# Substitutions in a nanobody against a GIY-YIG nuclease family protein

The target was a GIY-YIG nuclease family protein from Gammaproteobacteria.

Target sequence: MSKTESFEIPGKSGEAYNFNVYPYPMTFNDFIGGVYIIAKVTDGHPEVVYFGETDNIDPHLKGHDKKEEIKSAGANHIALHRNASKEVRNKVMADLADEIKPSIS

Starting nanobody, numbered sequentially: QVQLQESGGGLVQAGGSLRLSCAASGTTISRFSLGWYRQAPGKEREFVAAITTDGSTDYADSVKGRFTISRDNAKNTVYLQMNSLKPEDTAVYYCAVVIIFSGEIFPFPYWGQGTQVTVSS

Folding the sequences together gives this model.
């Protein structure tokens, strides 16, 4: 599983969140939880398709209720901020919600 | 709350210099890449310069050799030194947190009010 890149972004609280970027679709190891951003990247230009969280990314993506919409949008990358705590993931989601504008919700 | 506040703009004659400042509050800039963008009336906002967390810089071709971006993490501030100003540099200048991805630079949408630079001939 090759990470292509990573980046950091600020939430509205001022906290910095690191995201590791992978190809989409991708198979992850079991029991990896996190906050994720699915994007269509064209000539290096990302467009955010979906923004969510999960306690287990691999089966979550495989059974995603928006899977066909995400595929039809041309998604080709997923950025993941790993965290095993539901409470922390919810806080991260809230902290980024005003700035991360997915085309599919 | 994260805020970026631009200052230092003004009216200057062609060939002159200005130094813009971008003061950040609500976050510590040492973890982020930052950049300057500008928007002239009736035009799209365009990239000017960026500086990474480790101090590497990049510039639009139109300003290379004339503008210098720098950062002072202790003061939580980013600067744009603008020399040899031309009338075509007239614009509102904005700072932003930037994301560097696949060799491209993208602003994260925390725009401030900007600071007006007007270069007269």
């Amino acid at each position: 599983m090759s990470k292509t890149e990573s980046f950091e972004i600020p939430g509205k609280s001022g906290e910095a969140y690191n995201f590791n970027v992978y190809p989409y679709p991708m198979t992850f190891n079991d029991f990896i939880g996190g906050v994720y951003i699915i994007a269509k990247v064209t000539d290096g230009h990302p467009e955010v398709v979906y923004f969510g969280e999960t306690d287990n990314i691999d089966p979550h993506l495989k059974g995603h209720d928006k899977k066909e919409e995400i595929k039809s949008a041309g998604a080709n990358h997923i950025a993941l901020h790993r965290n095993a705590s539901k409470e922390v993931r919810n806080k991260v989601m809230a902290d980024l919600a005003d700035e991360i504008k997915p085309s599919i919700s | 709350q994260v805020q970026l506040q631009e200052s230092g703009g003004g009216l200057v004659q062609a060939g002159g210099s200005l130094r813009l400042s971008c003061a950040a509050s609500g976050t510590t800039i040492s973890r982020f890449s930052l950049g300057w963008y500008r928007q002239a009336p009736g035009k799209e906002r365009e990239f000017v310069a960026a500086i990474t967390t480790d101090g590497s810089t990049d510039y639009a071709d139109s300003v290379k050799g004339r503008f210098t971006i720098s950062r002072d993490n202790a003061k939580n501030t980013v600067y744009l030194q603008m020399n040899s100003l031309k009338p075509e540099d007239t614009a509102v200048y904005y700072c932003a947190v930037v994301i560097i991805f696949s060799g491209e630079i993208f602003p994260f949408p925390y725009w401030g009010q900007g600071t007006q630079v007007t270069v007269s001939s």

All structures and binding outcomes described here were computed, and none was measured in an experiment.

## CDR1 position 32 and the middle of CDR3

The first mutant, Phe32Pro in CDR1, was predicted to bind worse than the starting design, which remained the incumbent. Phe32 had rested against target Glu8, Ile9, Pro10 and Ala16, whereas the mutant could not be placed reliably. Proline removes the aromatic ring and restricts the backbone, and either change could have been responsible.

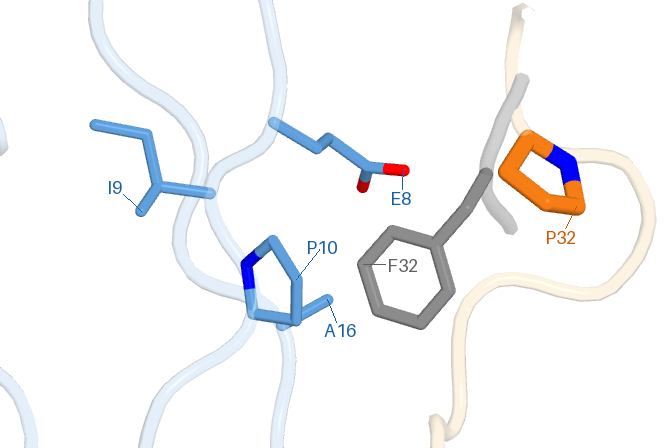
Phe32Pro, with the old side chain in gray, the new one in orange, and target Glu8, Ile9, Pro10 and Ala16 in blue. Throughout, dashed lines are the polar contacts of just the one model drawn; the text counts only contacts that most of the models share.

With Ser102Gly in CDR3, the modelled interface improved, and this mutant became the incumbent. Ser102 had formed a backbone hydrogen bond to target Glu5, while glycine made no lasting contact. Elsewhere, binder Pro109 met target Glu99, and binder Tyr110 gained a hydrogen bond to the backbone of target Gly11. Glycine's flexibility may have let the loop settle differently.

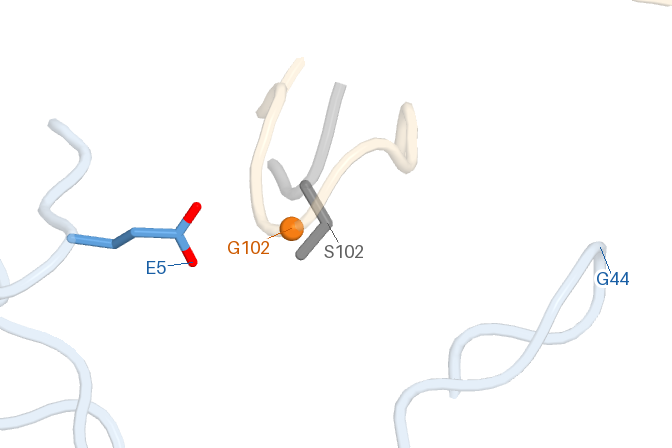
Ser102Gly beside target Glu5 and Gly44.

Phe101Ile was predicted to stabilize the complex and was carried forward. The phenylalanine had contacted target Val21, Val41 and His77, of which isoleucine kept only Val41. The pose shifted, bringing binder Thr27 against target Pro10 and binder Phe106 against target Gly44 and His45. The smaller hydrophobic side chain possibly allowed a better overall fit.

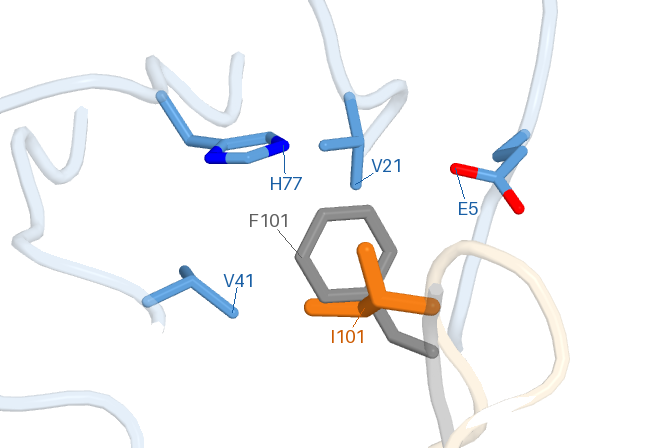
Phe101Ile with target Glu5, Val21, Val41 and His77.

The predicted effect of Phe32Trp was strongly negative, and the substitution was discarded. The packing against target Glu8, Ile9, Pro10 and Ala16 gave way to an uncertain binding arrangement. Aromatic character alone thus seemed insufficient, perhaps because the indole was too bulky for this site.

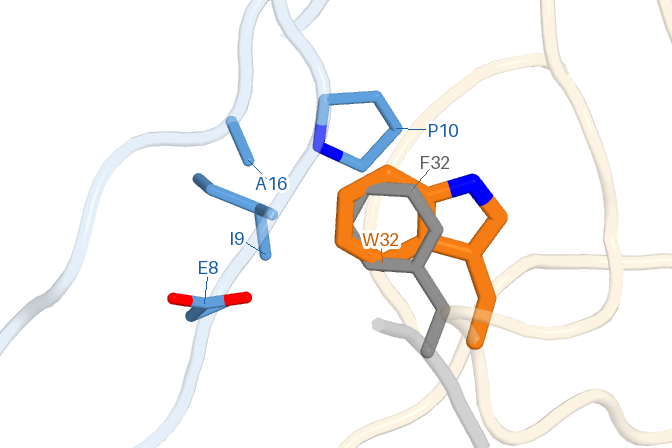
Phe32Trp with target Glu8, Ile9, Pro10 and Ala16.

The Pro107Ser mutant was expected to be a much weaker binder than the incumbent. Proline had lain against target His45, but serine only grazed target Pro46, and binder Pro109 lost contact with target Ile9. The proline ring probably supplied both nonpolar surface and a useful constraint on CDR3.

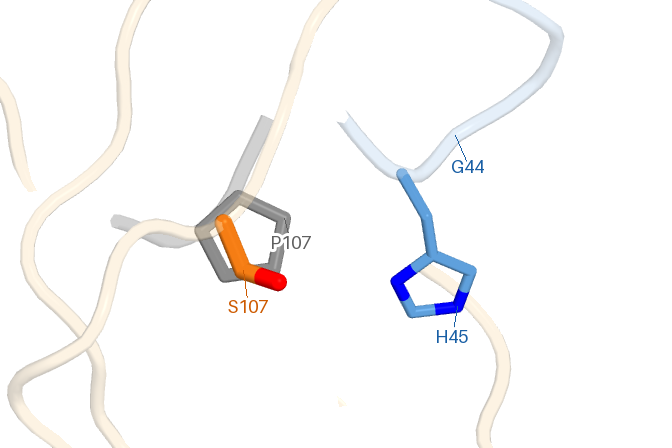
Pro107Ser near target Gly44 and His45.

Phe32Val made the modelled interface deteriorate sharply. Valine retained target Pro10 but did not reach Glu8, Ile9 or Ala16, and the neighbouring salt bridge between binder Arg31 and target Glu8 disappeared. A short, branched side chain apparently could not span the surface covered by the phenyl ring.

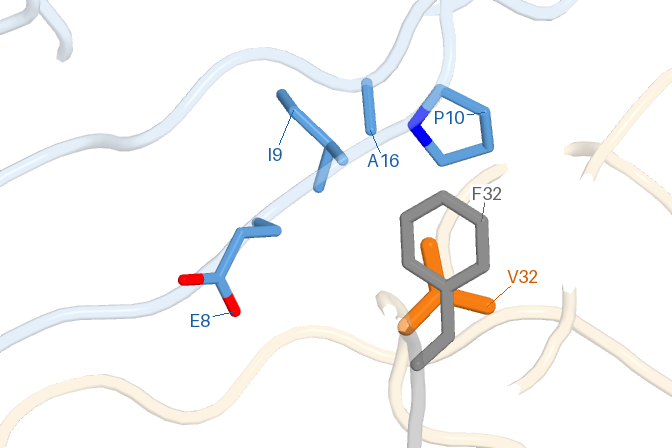
Phe32Val with target Glu8, Ile9, Pro10 and Ala16.

## The later part of CDR3 and positions 32 and 33

Phe108Tyr was predicted to bind better and gave the next incumbent. Phenylalanine had contacted target Ile9, Val48 and Ile100. Tyrosine gave up Val48, added Pro10 and Glu99, and formed a hydrogen bond to the Pro10 backbone. Binder Val2 also gained a main-chain hydrogen bond with target Lys12. The site appeared to suit a ring that preserved hydrophobic packing while offering a hydroxyl to the target backbone.

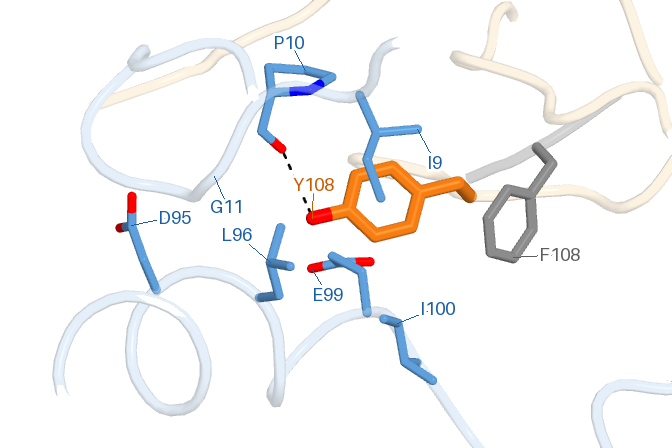
Phe108Tyr among target Ile9, Pro10, Gly11, Asp95, Leu96, Glu99 and Ile100.

Glu104Ala left predicted binding essentially unchanged, so the incumbent stayed. Glutamate had touched target Val41, Thr42, Asp43 and Pro46, with its negative charge close to that of Asp43. Alanine contacted only Pro46. Relief from repulsion may have roughly offset the lost packing.

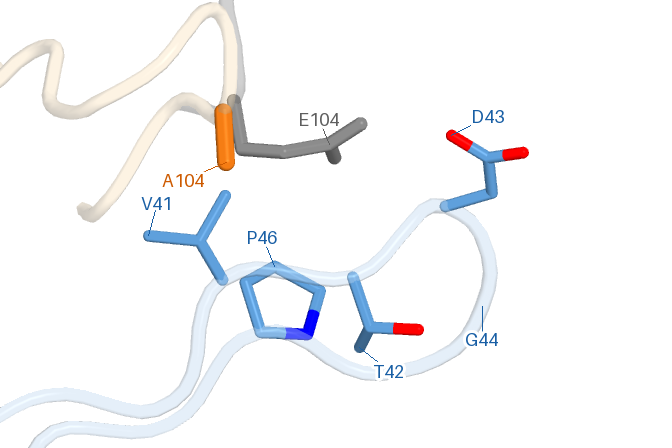
Glu104Ala beside target Val41, Thr42, Asp43, Gly44 and Pro46.

Pro109Gly was predicted to destabilize the complex, and the incumbent kept its proline. Both residues merely brushed target Glu99. Elsewhere, despite some new contacts, binder Thr27, Ile99 and Ile101 lost their packing against target Pro10, Ile9 and Val41, respectively. This suggested an indirect effect through loop shape.

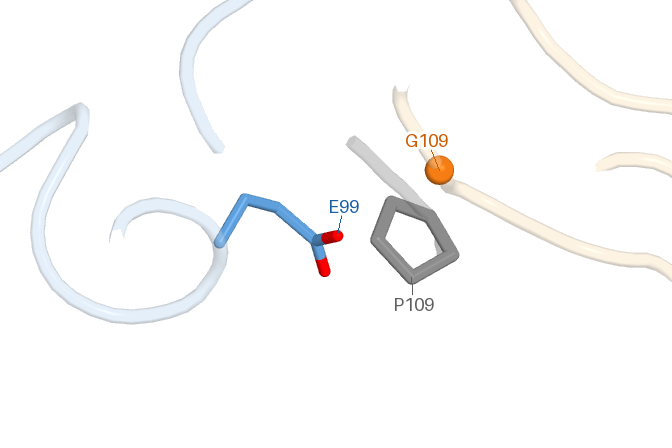
Pro109Gly near target Glu99.

Phe32Pro, now made in the updated incumbent, was predicted to bind far worse. Phenylalanine had still covered target Glu8, Ile9, Pro10 and Ala16, and the proline mutant again lacked a dependable placement. The accumulated CDR3 substitutions apparently had not made this ring dispensable.

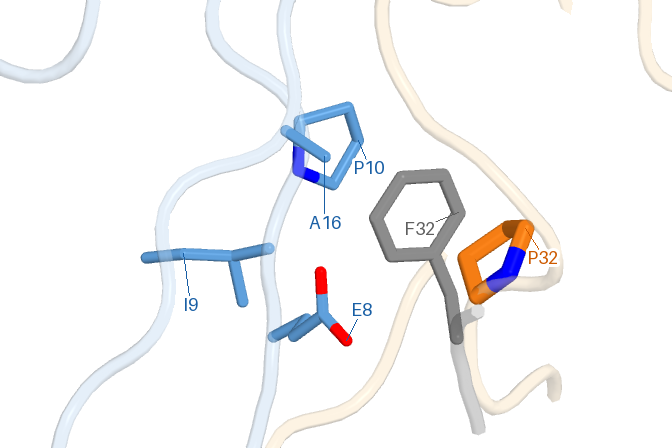
Phe32Pro laid onto the earlier design's pose, with target Glu8, Ile9, Pro10 and Ala16.

Ser33Ala and Glu104Ala together had a positive predicted effect, and both entered the incumbent. Neither serine nor alanine at binder position 33 touched the target consistently. Ala104 again kept only target Pro46 and removed the like charge near Asp43. Because Glu104Ala alone had been neutral in the same background, the gain probably required Ser33Ala, alone or in combination. The contacts did not reveal why.

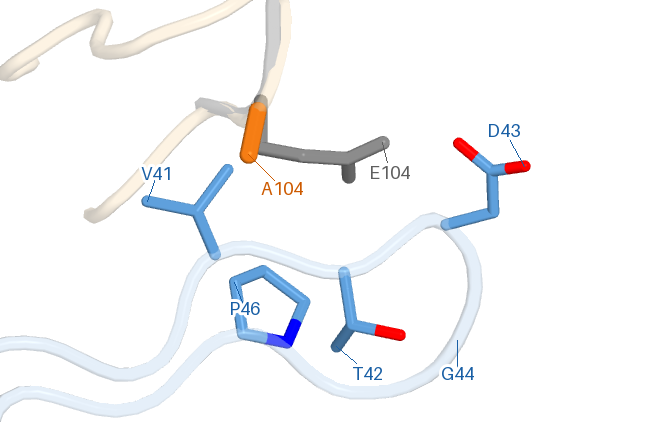
Glu104Ala in the double mutant, with target Val41, Thr42, Asp43, Gly44 and Pro46.

## Aromatic contacts and neighbouring loop residues

Tyr110Asn was predicted to bind about as well as the incumbent and was not adopted. Tyrosine had hydrogen-bonded to the backbone of target Pro10, Gly11 and Lys12 and leaned against Lys12 and Glu99. Asparagine held no persistent contact. The contacts did not explain why this loss was tolerated.

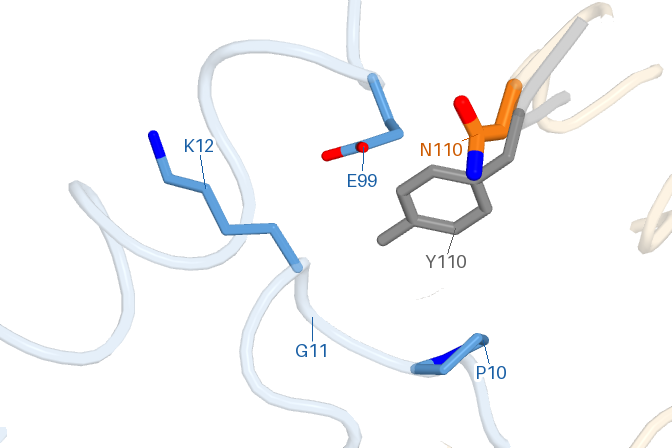
Tyr110Asn with target Pro10, Gly11, Lys12 and Glu99.

With Phe106Gly, the nanobody was expected to be a weaker binder. The ring had covered target Ala39, Val41, Pro46 and Glu47, whereas glycine scarcely reached Pro46. Nearby binder residues Ile101, Gly103 and Ala104 gained contacts, but these apparently could not replace a large side chain on this mostly nonpolar patch.

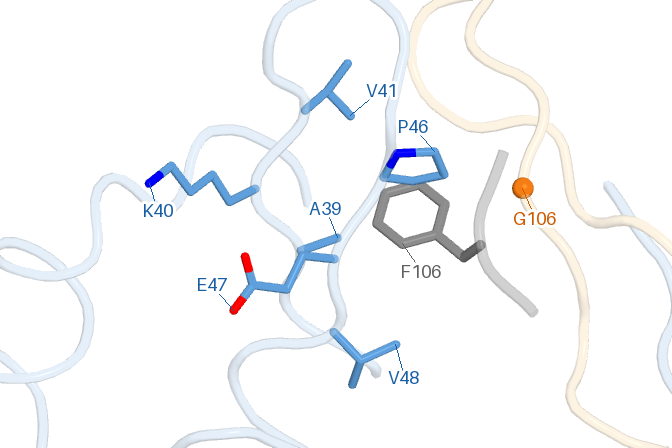
Phe106Gly with target Ala39, Lys40, Val41, Pro46, Glu47 and Val48.

The modelled interface deteriorated markedly with Phe32Leu. Leucine preserved packing against target Glu8, Ile9 and Pro10 but lost Ala16. Binder Val2 also parted from target Lys12, as did binder Thr27 from target Pro10. Together with the other substitutions here, this suggested that the site depended on the size and flat shape of phenylalanine, beyond its hydrophobicity.

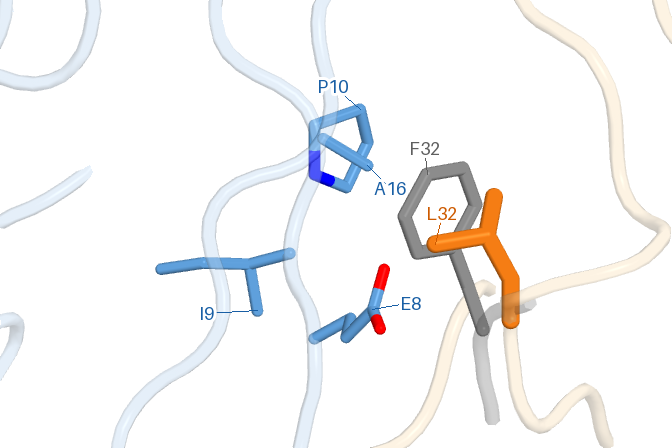
Phe32Leu with target Glu8, Ile9, Pro10 and Ala16.

Ala104Phe was predicted to destabilize the complex severely, so alanine was retained. Contact moved from target Pro46 to Asp43, and binder Ile101 lost target Val41. A rigid hydrophobic ring beside a carboxylate was plausibly harder to accommodate than either a small alanine or a flexible glutamate.

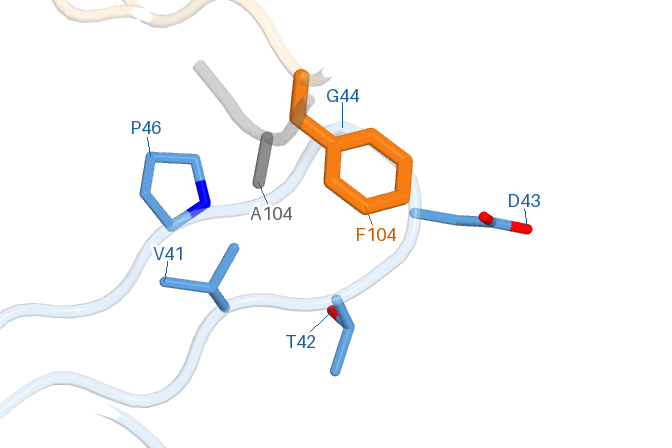
Ala104Phe beside target Val41, Thr42, Asp43, Gly44 and Pro46.

Pro109Gly, repeated in the incumbent carrying Ala33 and Ala104, was predicted to bind better and was kept. Position 109 still only skimmed target Glu99, but binder Tyr110 gained packing against target Pro10 and a backbone hydrogen bond to Glu99. The contact losses seen earlier with this substitution did not recur, suggesting that the value of backbone freedom depended on the surrounding sequence.

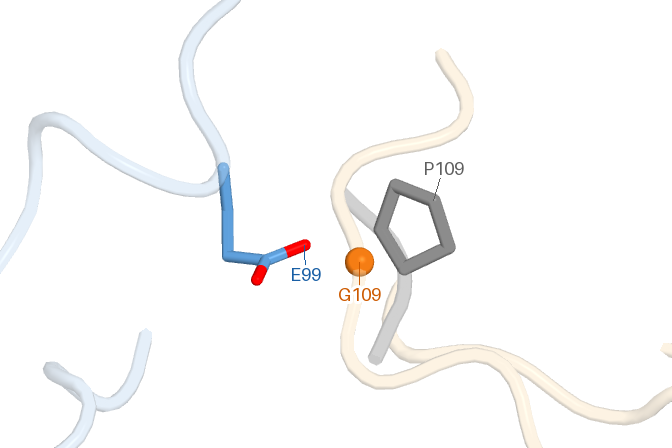
Pro109Gly beside target Glu99.

## The interface as a whole

The best design combined Ser33Ala, Phe101Ile, Ser102Gly, Glu104Ala, Phe108Tyr and Pro109Gly. It was predicted to bind far better than the starting nanobody, and its interface was modelled with confidence.

Final sequence: QVQLQESGGGLVQAGGSLRLSCAASGTTISRFALGWYRQAPGKEREFVAAITTDGSTDYADSVKGRFTISRDNAKNTVYLQMNSLKPEDTAVYYCAVVIIIGGAIFPYGYWGQGTQVTVSS

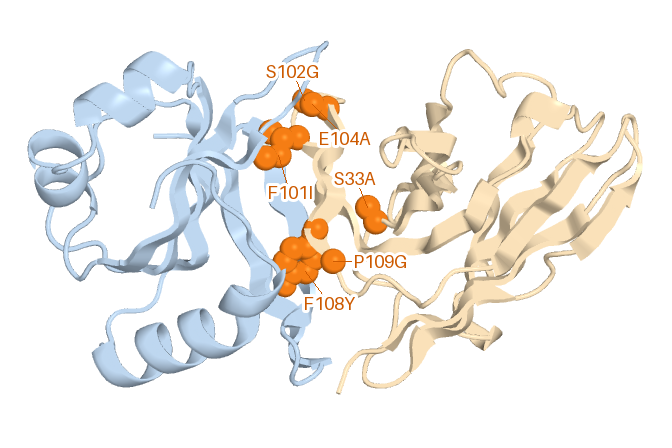
The final complex, with the target in pale blue, the binder in pale orange, and side chains that differ from the start as orange spheres.

The predictions favored a binder that placed aromatic rings around target Ile9 and Pro10: phenylalanine at position 32, and tyrosine at 108, which also hydrogen-bonded to the target backbone. Binder Thr27, Val97, Ile99 and Tyr110 flanked these contacts, although Tyr110 could be exchanged for asparagine, and binder Arg31 paired with target Glu8. Around target Val41 and Pro46, the preferred binder residues were isoleucine at 101, phenylalanine at 106 and proline at 107, with a small alanine accommodated at 104. Glycine was favored at 102, which again formed a backbone hydrogen bond to target Glu5 in the final model, but at 109 only once Ala33 and Ala104 were present.

The predictions argued against proline, valine, leucine or tryptophan at binder position 32, a bulky phenylalanine at 104, and removal of the rings at 106 and 107.